Scientist: The target is a steroid delta-isomerase from Cyanobacteriota. What sort of site does it offer a minibinder?

Colleague: A largely hydrophobic one, formed by strands, helices and loops, with several glutamates alongside. All the structures and binding outcomes we discuss are computed, and none is measured.

Scientist: The target sequence is: MSIASPSRQPITISGLKHGLVEQYFQTLNAQDFNNTAGLFARDGELHPPLEEPVVGNSAIAQYLAQEAMGMTLVPQKGTIAREDQGELDIRIQGYVKTSLFTVNVAWQFLINADNQFQIVVVKLLASWEELAQIQR

The starting binder, 65 residues long, is: MILFEEYQGNYFIRVEYIEEDGKPYYELYLENLKTGREVYLEFPTDDITEEQAIEYARVVPQVNV

Computed backbone of the complex, before any changes:
């Protein structure tokens, strides 16, 4: 029997409609880490807040399988900070839910002209005003 | 004043209570001991409790995506 999987829930981001960015969150939240890594260029990079950058989509797939299990990413609002010759710089704010707690996060997506992630940067939000918005 | 310190895997975490100009806040310090990268996060005490600040500091090292 084929039933629609809840792991592929739609992503709605206030201020932004972009398929590749939506697929990042959709595939990560479905724990489909190979498909998440496939959104990156072959030499694409994931930059975690406190760890060294992970370079290459094969290494990114392995990293996500180790580090992203059990997390739910909830993007809330975003903007296109720059668009130049098919390349995009997209900035997203939202949060990540773990099994116990919620953490405010900002993502930066640098998208190349082939519509692949060249660099994704994950930053912890240090704003003392943001914590009250975590627990909706 | 240091309220909490803990080594957690490859991470060191510290929570401090600091008062500046009558405005108290918690300062969370997180260091990845393997890479030496660190971050400081600050929360006014009106926004979270001491217990929440400690819990937040324990979770933050896990958020890499």
């Amino acid at each position: 029997m084929s039933i629609a999987s809840p792991s592929r829930q739609p992503i709605t981001i206030s201020g932004l409609k972009h398929g590749l960015v939506e697929q990042y969150f959709q595939t990560l939240n479905a724990q489909d880490f190979n498909n998440t890594a496939g959104l990156f260029a072959r030499d694409g990079e994931l930059h975690p807040p406190l760890e060294e950058p992970v370079v290459g989509n094969s290494a990114i797939a392995q990293y996500l399988a180790q580090e992203a299990m059990g997390m739910t990413l909830v993007p809330q609002k975003g903007t296109i900070a720059r668009e130049d010759q098919g390349e995009l710089d997209i900035r997203i704010q939202g949060y990540v839910k773990t099994s116990l707690f919620t953490v405010n996060v900002a993502w930066q997506f640098l998208i190349n002209a082939d519509n692949q992630f060249q660099i994704v940067v994950v930053k912890l939000l240090a704003s003392w005003e943001e914590l009250a918005q975590i627990q909706r | 004043m240091i309220l909490f310190e803990e080594y957690q895997g490859n991470y060191f975490i510290r929570v401090e209570y600091i008062e500046e100009d009558g405005k108290p806040y918690y300062e969370l310090y997180l260091e990845n001991l393997k890479t030496g990268r660190e971050v400081y996060l600050e929360f006014p005490t009106d926004d979270i409790t001491e217990e929440q600040a400690i819990e937040y500091a324990r979770v933050v090292p896990q958020v890499n995506v």

How do they fit together?

Colleague: The binder's Tyr11, Asn32, Thr35, Arg37 and Val39 gather around the target loop carrying Leu50. The binder's helix lies against target Phe101, Val103 and Leu124, and its tail, Val63 to Val65, reaches target residues including Val96, Tyr63 and Trp107. Each candidate is compared with the template, meaning the best design so far.

Scientist: What does Asn64Met do in the binder's tail?

Colleague: It scores below the template. Asparagine rests against target Pro48 and Tyr63. Methionine keeps Tyr63 but leaves Pro48 for Glu51 and Glu67, and those acidic neighbours may be poor company for a nonpolar side chain.

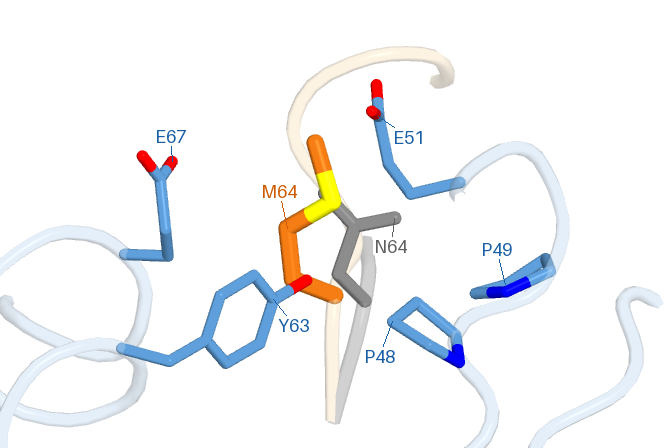
Asn64Met, with the old side chain gray, the new one orange, and target Pro48, Glu51, Tyr63 and Glu67 blue. In every panel, a dashed line is a polar contact in that particular model; some don't hold up in repeat predictions, and the text doesn't count them.

Scientist: And an aromatic ring there, Asn64Tyr?

Colleague: That underperforms in silico. Asparagine has a defined place beside target Pro48 and Tyr63, whereas tyrosine cannot be placed reliably. The ring may be too bulky, though that is only an inference.

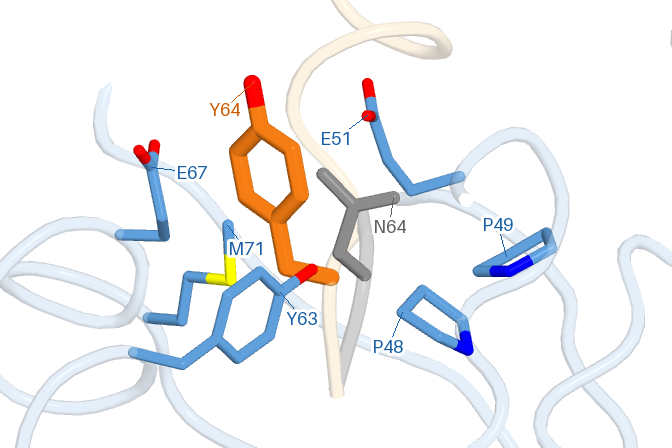
Asn64Tyr with target Pro48, Tyr63, Glu67 and Met71.

Scientist: How does Tyr11Ala + Glu55Ile fare?

Colleague: The pair scores below the template. Binder Tyr11, on the second strand, touches target Leu50 and hydrogen-bonds to Glu51, while Glu55 in the binder's helix meets target Phe101. Neither replacement is modelled with confidence. Alanine cannot supply tyrosine's ring or hydroxyl, but either edit could be responsible.

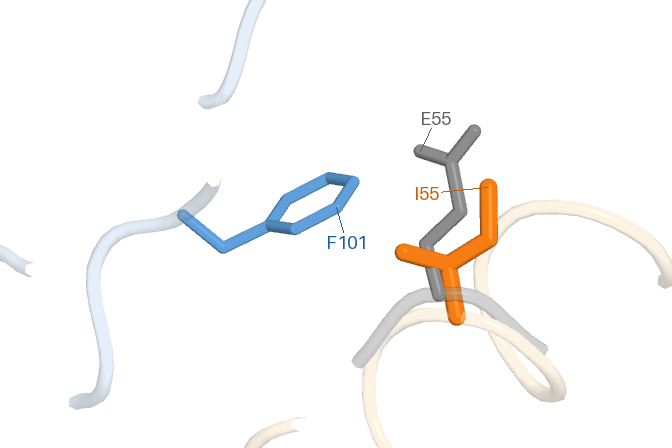
Glu55Ile beside target Phe101.

Scientist: What about reversing a charge with Arg37Glu?

Colleague: This candidate underperforms in silico. Arginine, on the binder's fourth strand, lies against target Leu50, and the glutamate's position is uncertain. Since that target loop continues with Glu51 and Glu52, charge repulsion is a plausible cause.

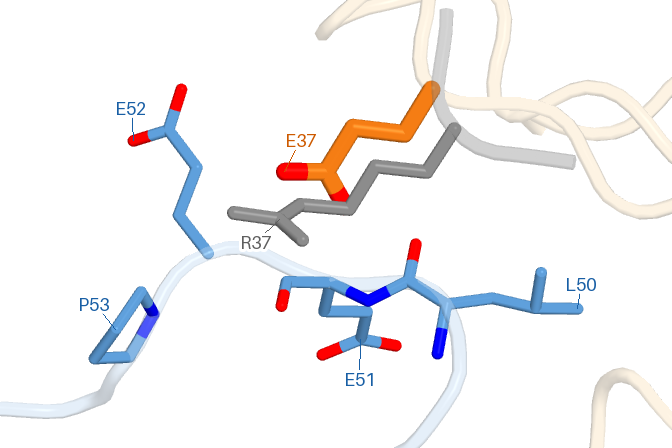
Arg37Glu with target Leu50, Glu51, Glu52 and Pro53.

Scientist: Val63Met keeps a hydrophobic residue in the tail. How does it compare?

Colleague: It scores far below the template. Valine nestles against Val96 and Val103 on the target's strands, while methionine has no dependable placement. I infer that this spot suits a short, branched shape, and that being hydrophobic is not enough.

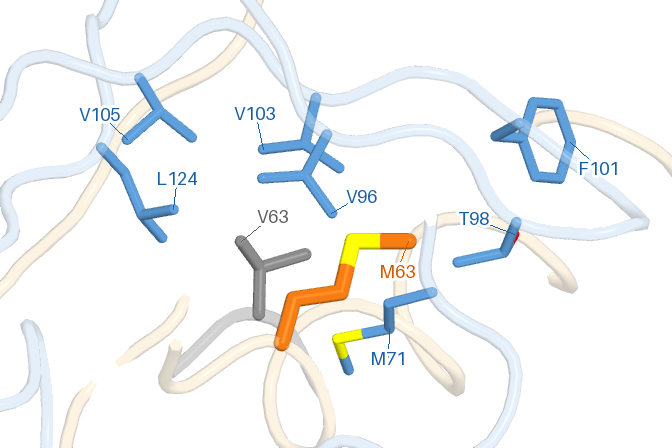
Val63Met among target Met71, Val96, Val103 and Leu124.

Scientist: And Tyr56Met, in the helix?

Colleague: It scores about level, so the template stays. Tyrosine contacts target Val103, and methionine turns to Phe101. Elsewhere, binder Tyr25 reaches target Trp128 and binder Asn64 hydrogen-bonds to target Tyr63, but binder Glu55 and Val60 lose target Phe101 and Leu124, respectively. The gains and losses may cancel.

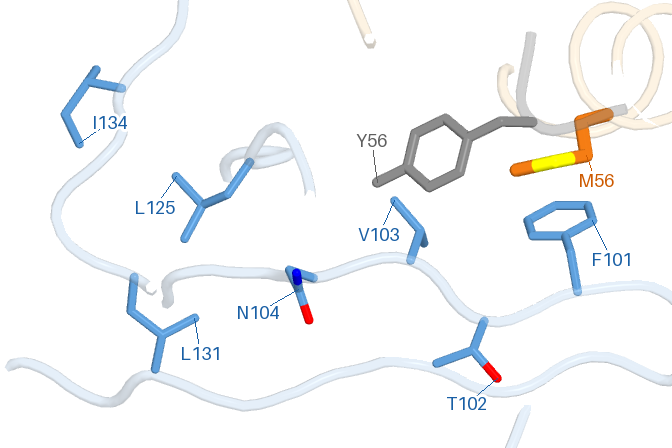
Tyr56Met with target Phe101, Val103, Asn104 and Leu125.

Scientist: What comes of Val59Leu + Asn64His?

Colleague: The candidate roughly ties with the template, and neither edit is kept. In the helix, leucine retains valine's contact with target Phe101 but loses Thr98. Histidine trades target Pro48 for Glu51 and Glu67, and hydrogen-bonds to Tyr63. That bond may make it tolerable, although one edit could be masking the other.

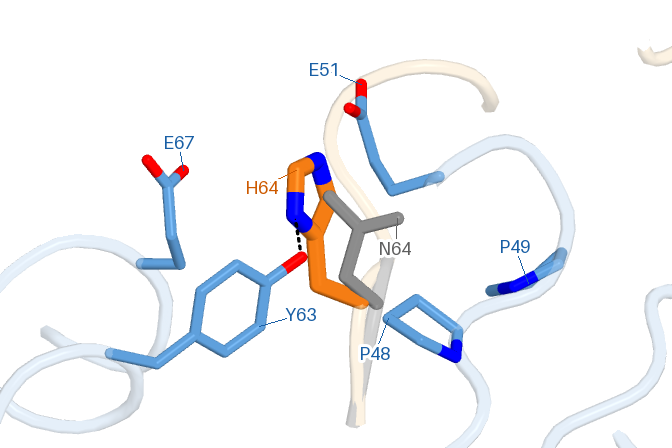
Asn64His with target Pro48, Glu51, Tyr63 and Glu67.

Scientist: Asn64Gln keeps the amide and adds a methylene. What happens?

Colleague: It underperforms in silico. Glutamine preserves the contacts with target Pro48 and Tyr63 and adds Pro49, while binder Tyr11 gains packing against target Glu51. These contacts do not explain the drop.

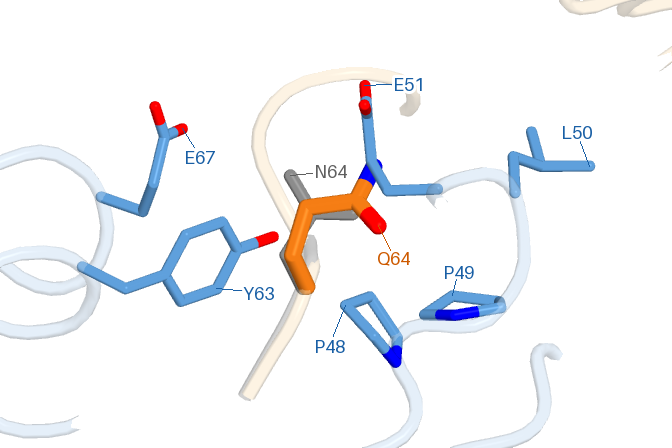
Asn64Gln with target Pro48, Pro49 and Tyr63.

Scientist: How about Pro24Asp + Glu42Asp?

Colleague: That pair outperforms the template in silico, and both edits are carried forward. Binder position 24, on the third strand, has no lasting target contact with either residue. Position 42, on the fourth, only grazes target Ala126, Ser127 and Trp128 before and after. Binder Asn64 gains target Pro49, but the contacts explain little. Replacing proline restores a backbone NH and might steady the strand, though neither edit is tested alone.

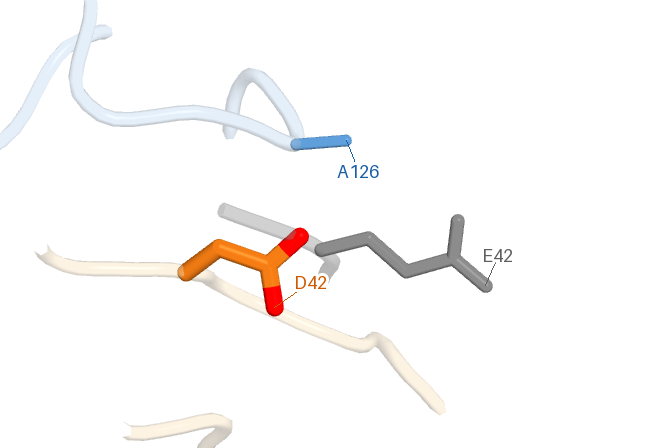
Glu42Asp near target Ala126.

Scientist: What does Asn64Met do on this new template?

Colleague: Again it scores below. Here asparagine touches target Pro48, Pro49 and Tyr63 and hydrogen-bonds to Glu67. Methionine lies against Glu51 and Glu67 and bonds to Tyr63 through its backbone, giving up the prolines and the Glu67 bond. Binder Leu41, Pro44 and Glu55 also lose contacts, suggesting that the disturbance spreads beyond the tail.

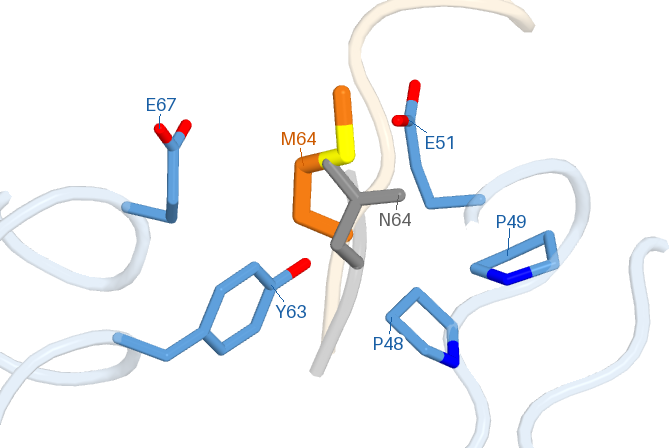
Asn64Met with target Pro48, Pro49, Glu51, Tyr63 and Glu67.

Scientist: And Glu38Val, on the fourth strand?

Colleague: It underperforms the template in silico. Both side chains merely brush target Leu50, so the interface offers no clear reason.

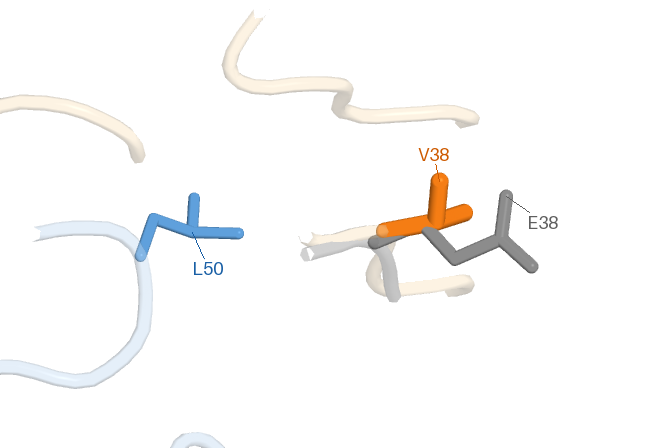
Glu38Val near target Leu50.

Scientist: What about removing a side chain with Gln62Gly?

Colleague: This scores above the template and replaces it. Glutamine and glycine alike make only marginal contact with target Glu67 and Met71, which leaves the gain unexplained. The position ends the binder's helix, where glycine's backbone freedom might help the tail turn into its site.

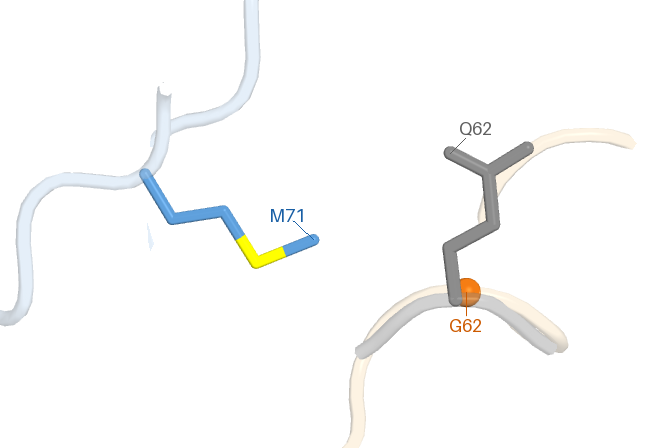
Gln62Gly near target Met71.

Scientist: How does Asp42Ala + Glu55Arg compare?

Colleague: It underperforms in silico. In this template, binder Asp42 shares a backbone-to-backbone hydrogen bond with target Trp128, whereas alanine holds no stable contact. Arginine meets target Phe101 as glutamate does, and binder Val60 loses target Val103. Alanine has the same backbone groups, so the lost bond suggests a local shift, but I cannot assign the result to one edit.

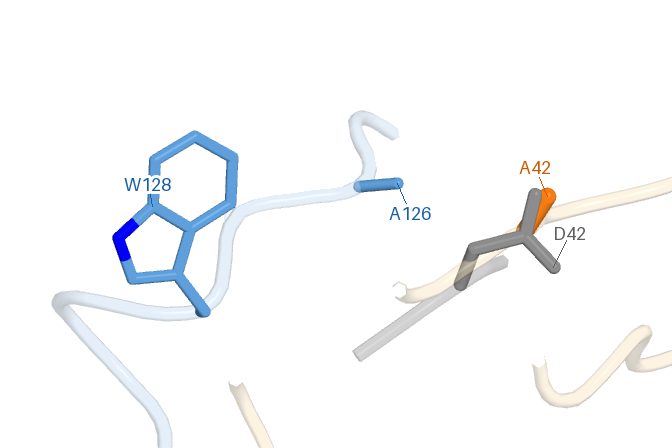
Asp42Ala with target Ala126 and Trp128.

Scientist: Asn64Lys puts a positive charge near the target's glutamates. What is the outcome?

Colleague: The candidate scores below the template. Lysine forms a salt bridge with target Glu51 and touches Tyr63 and Glu67, while binder Leu30 picks up target Leu50. However, asparagine's contacts with target Pro48 and Pro49 and its hydrogen bond to Glu67 disappear. Pairing charges apparently does not make up for the small amide's fit.

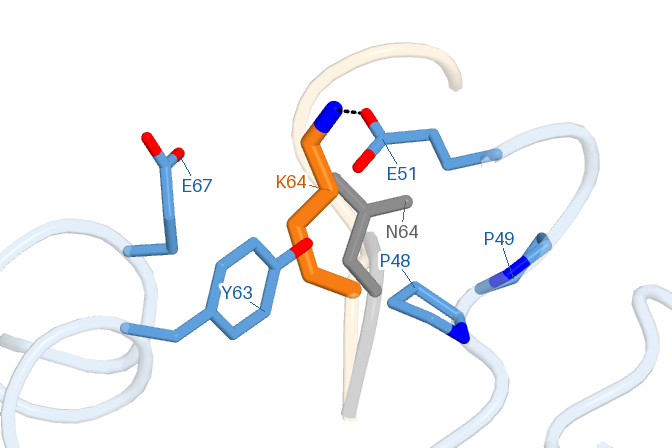
Asn64Lys with target Pro48, Pro49, Glu51, Tyr63 and Glu67.

Scientist: And Val60Ala, in the helix?

Colleague: It outperforms the template in silico and is kept. Valine touches target Val103 and Leu124, and alanine only Leu124. Around it, binder Arg37 gains target Glu51, binder Leu41 gains target Leu125, and binder Tyr56 hydrogen-bonds to that leucine's backbone. Binder Thr35, Val59 and Asn64 lose target Glu51, Thr98 and Pro49, respectively. The smaller side chain may let the binder settle into a better overall fit.

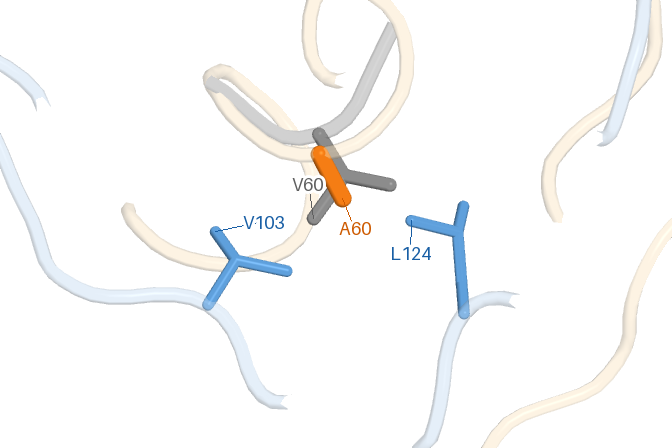
Val60Ala with target Val103 and Leu124.

Scientist: What does Leu30Phe + Glu55Asp do?

Colleague: It scores far below the template. On the third strand, leucine only skims target Leu50 and Leu124, while phenylalanine presses against Leu50. Aspartate keeps the contact with target Phe101. Binder Phe43 and Ile48 gain target Trp128, and binder Pro61 gains target Leu50. Yet hydrogen bonds vanish between binder Thr35 and the target's Leu50 backbone, and between binder Asn64 and target Glu67. The added packing may come at the expense of polar alignment, with each edit's share unknown.

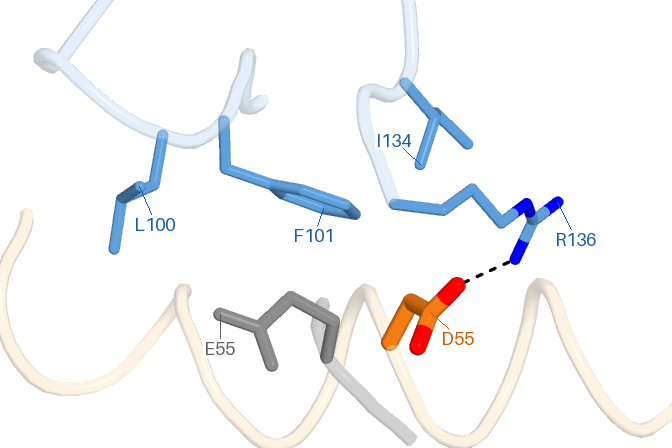
Glu55Asp with target Leu100, Phe101, Ile134 and Arg136.

Scientist: And neutralizing a charge with Asp42Asn?

Colleague: It scores on a par with the template, which stays unchanged. Either residue only lightly touches target Ala126, and binder Ala60 loses target Leu124. The negative charge at position 42 seems to matter little.

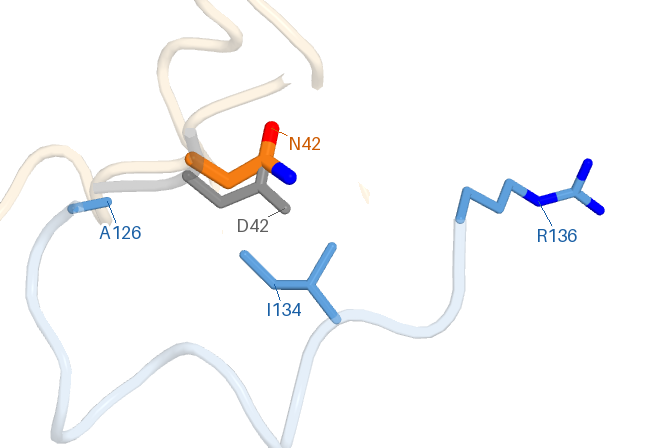
Asp42Asn with target Ala126, Ile134 and Arg136.

Scientist: Which design ranks highest overall?

Colleague: The one carrying Pro24Asp + Glu42Asp + Val60Ala + Gln62Gly. It scores far above the start, and its interface is predicted with confidence.

Its sequence is: MILFEEYQGNYFIRVEYIEEDGKDYYELYLENLKTGREVYLDFPTDDITEEQAIEYARVAPGVNV

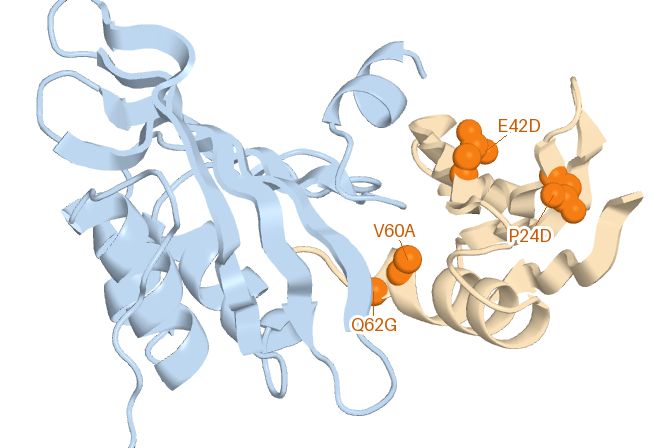
The whole final complex, with the target pale blue, the binder pale orange, and side chains that differ from the start as orange spheres.

Scientist: So what does this target want from a binder?

Colleague: The predictions favor enclosing target Leu50 with binder Tyr11, Arg37 and Val39, while the small polar Asn32 and Thr35 hydrogen-bond to its backbone. A positive residue suits binder position 37, where arginine forms a salt bridge with target Glu52. Binder Leu41 and Phe43 supply hydrophobic cover along target Leu124 to Ala126. In the helix, Glu55, Tyr56 and Val59 meet target Phe101, with methionine tolerated at 56, and alanine is preferred to valine at 60.

Toward the tail, they favor glycine over glutamine at 62, compact valine at 63, and asparagine at 64, which hydrogen-bonds to target Tyr63 and Glu67. Binder Val65, though never varied, sits against target Ala68 and Leu73 and bonds through its backbone to Trp107.

They disfavor glutamate at 37, valine at 38, methionine at 63, and methionine, tyrosine, glutamine or lysine at 64. The paired edits that remove Tyr11, enlarge Leu30 or put alanine at 42 also fare poorly, but each changes Glu55 too. Overall, predicted binding favors compact side chains where helix meets tail, with the hydrogen bonds preserved, over extra bulk.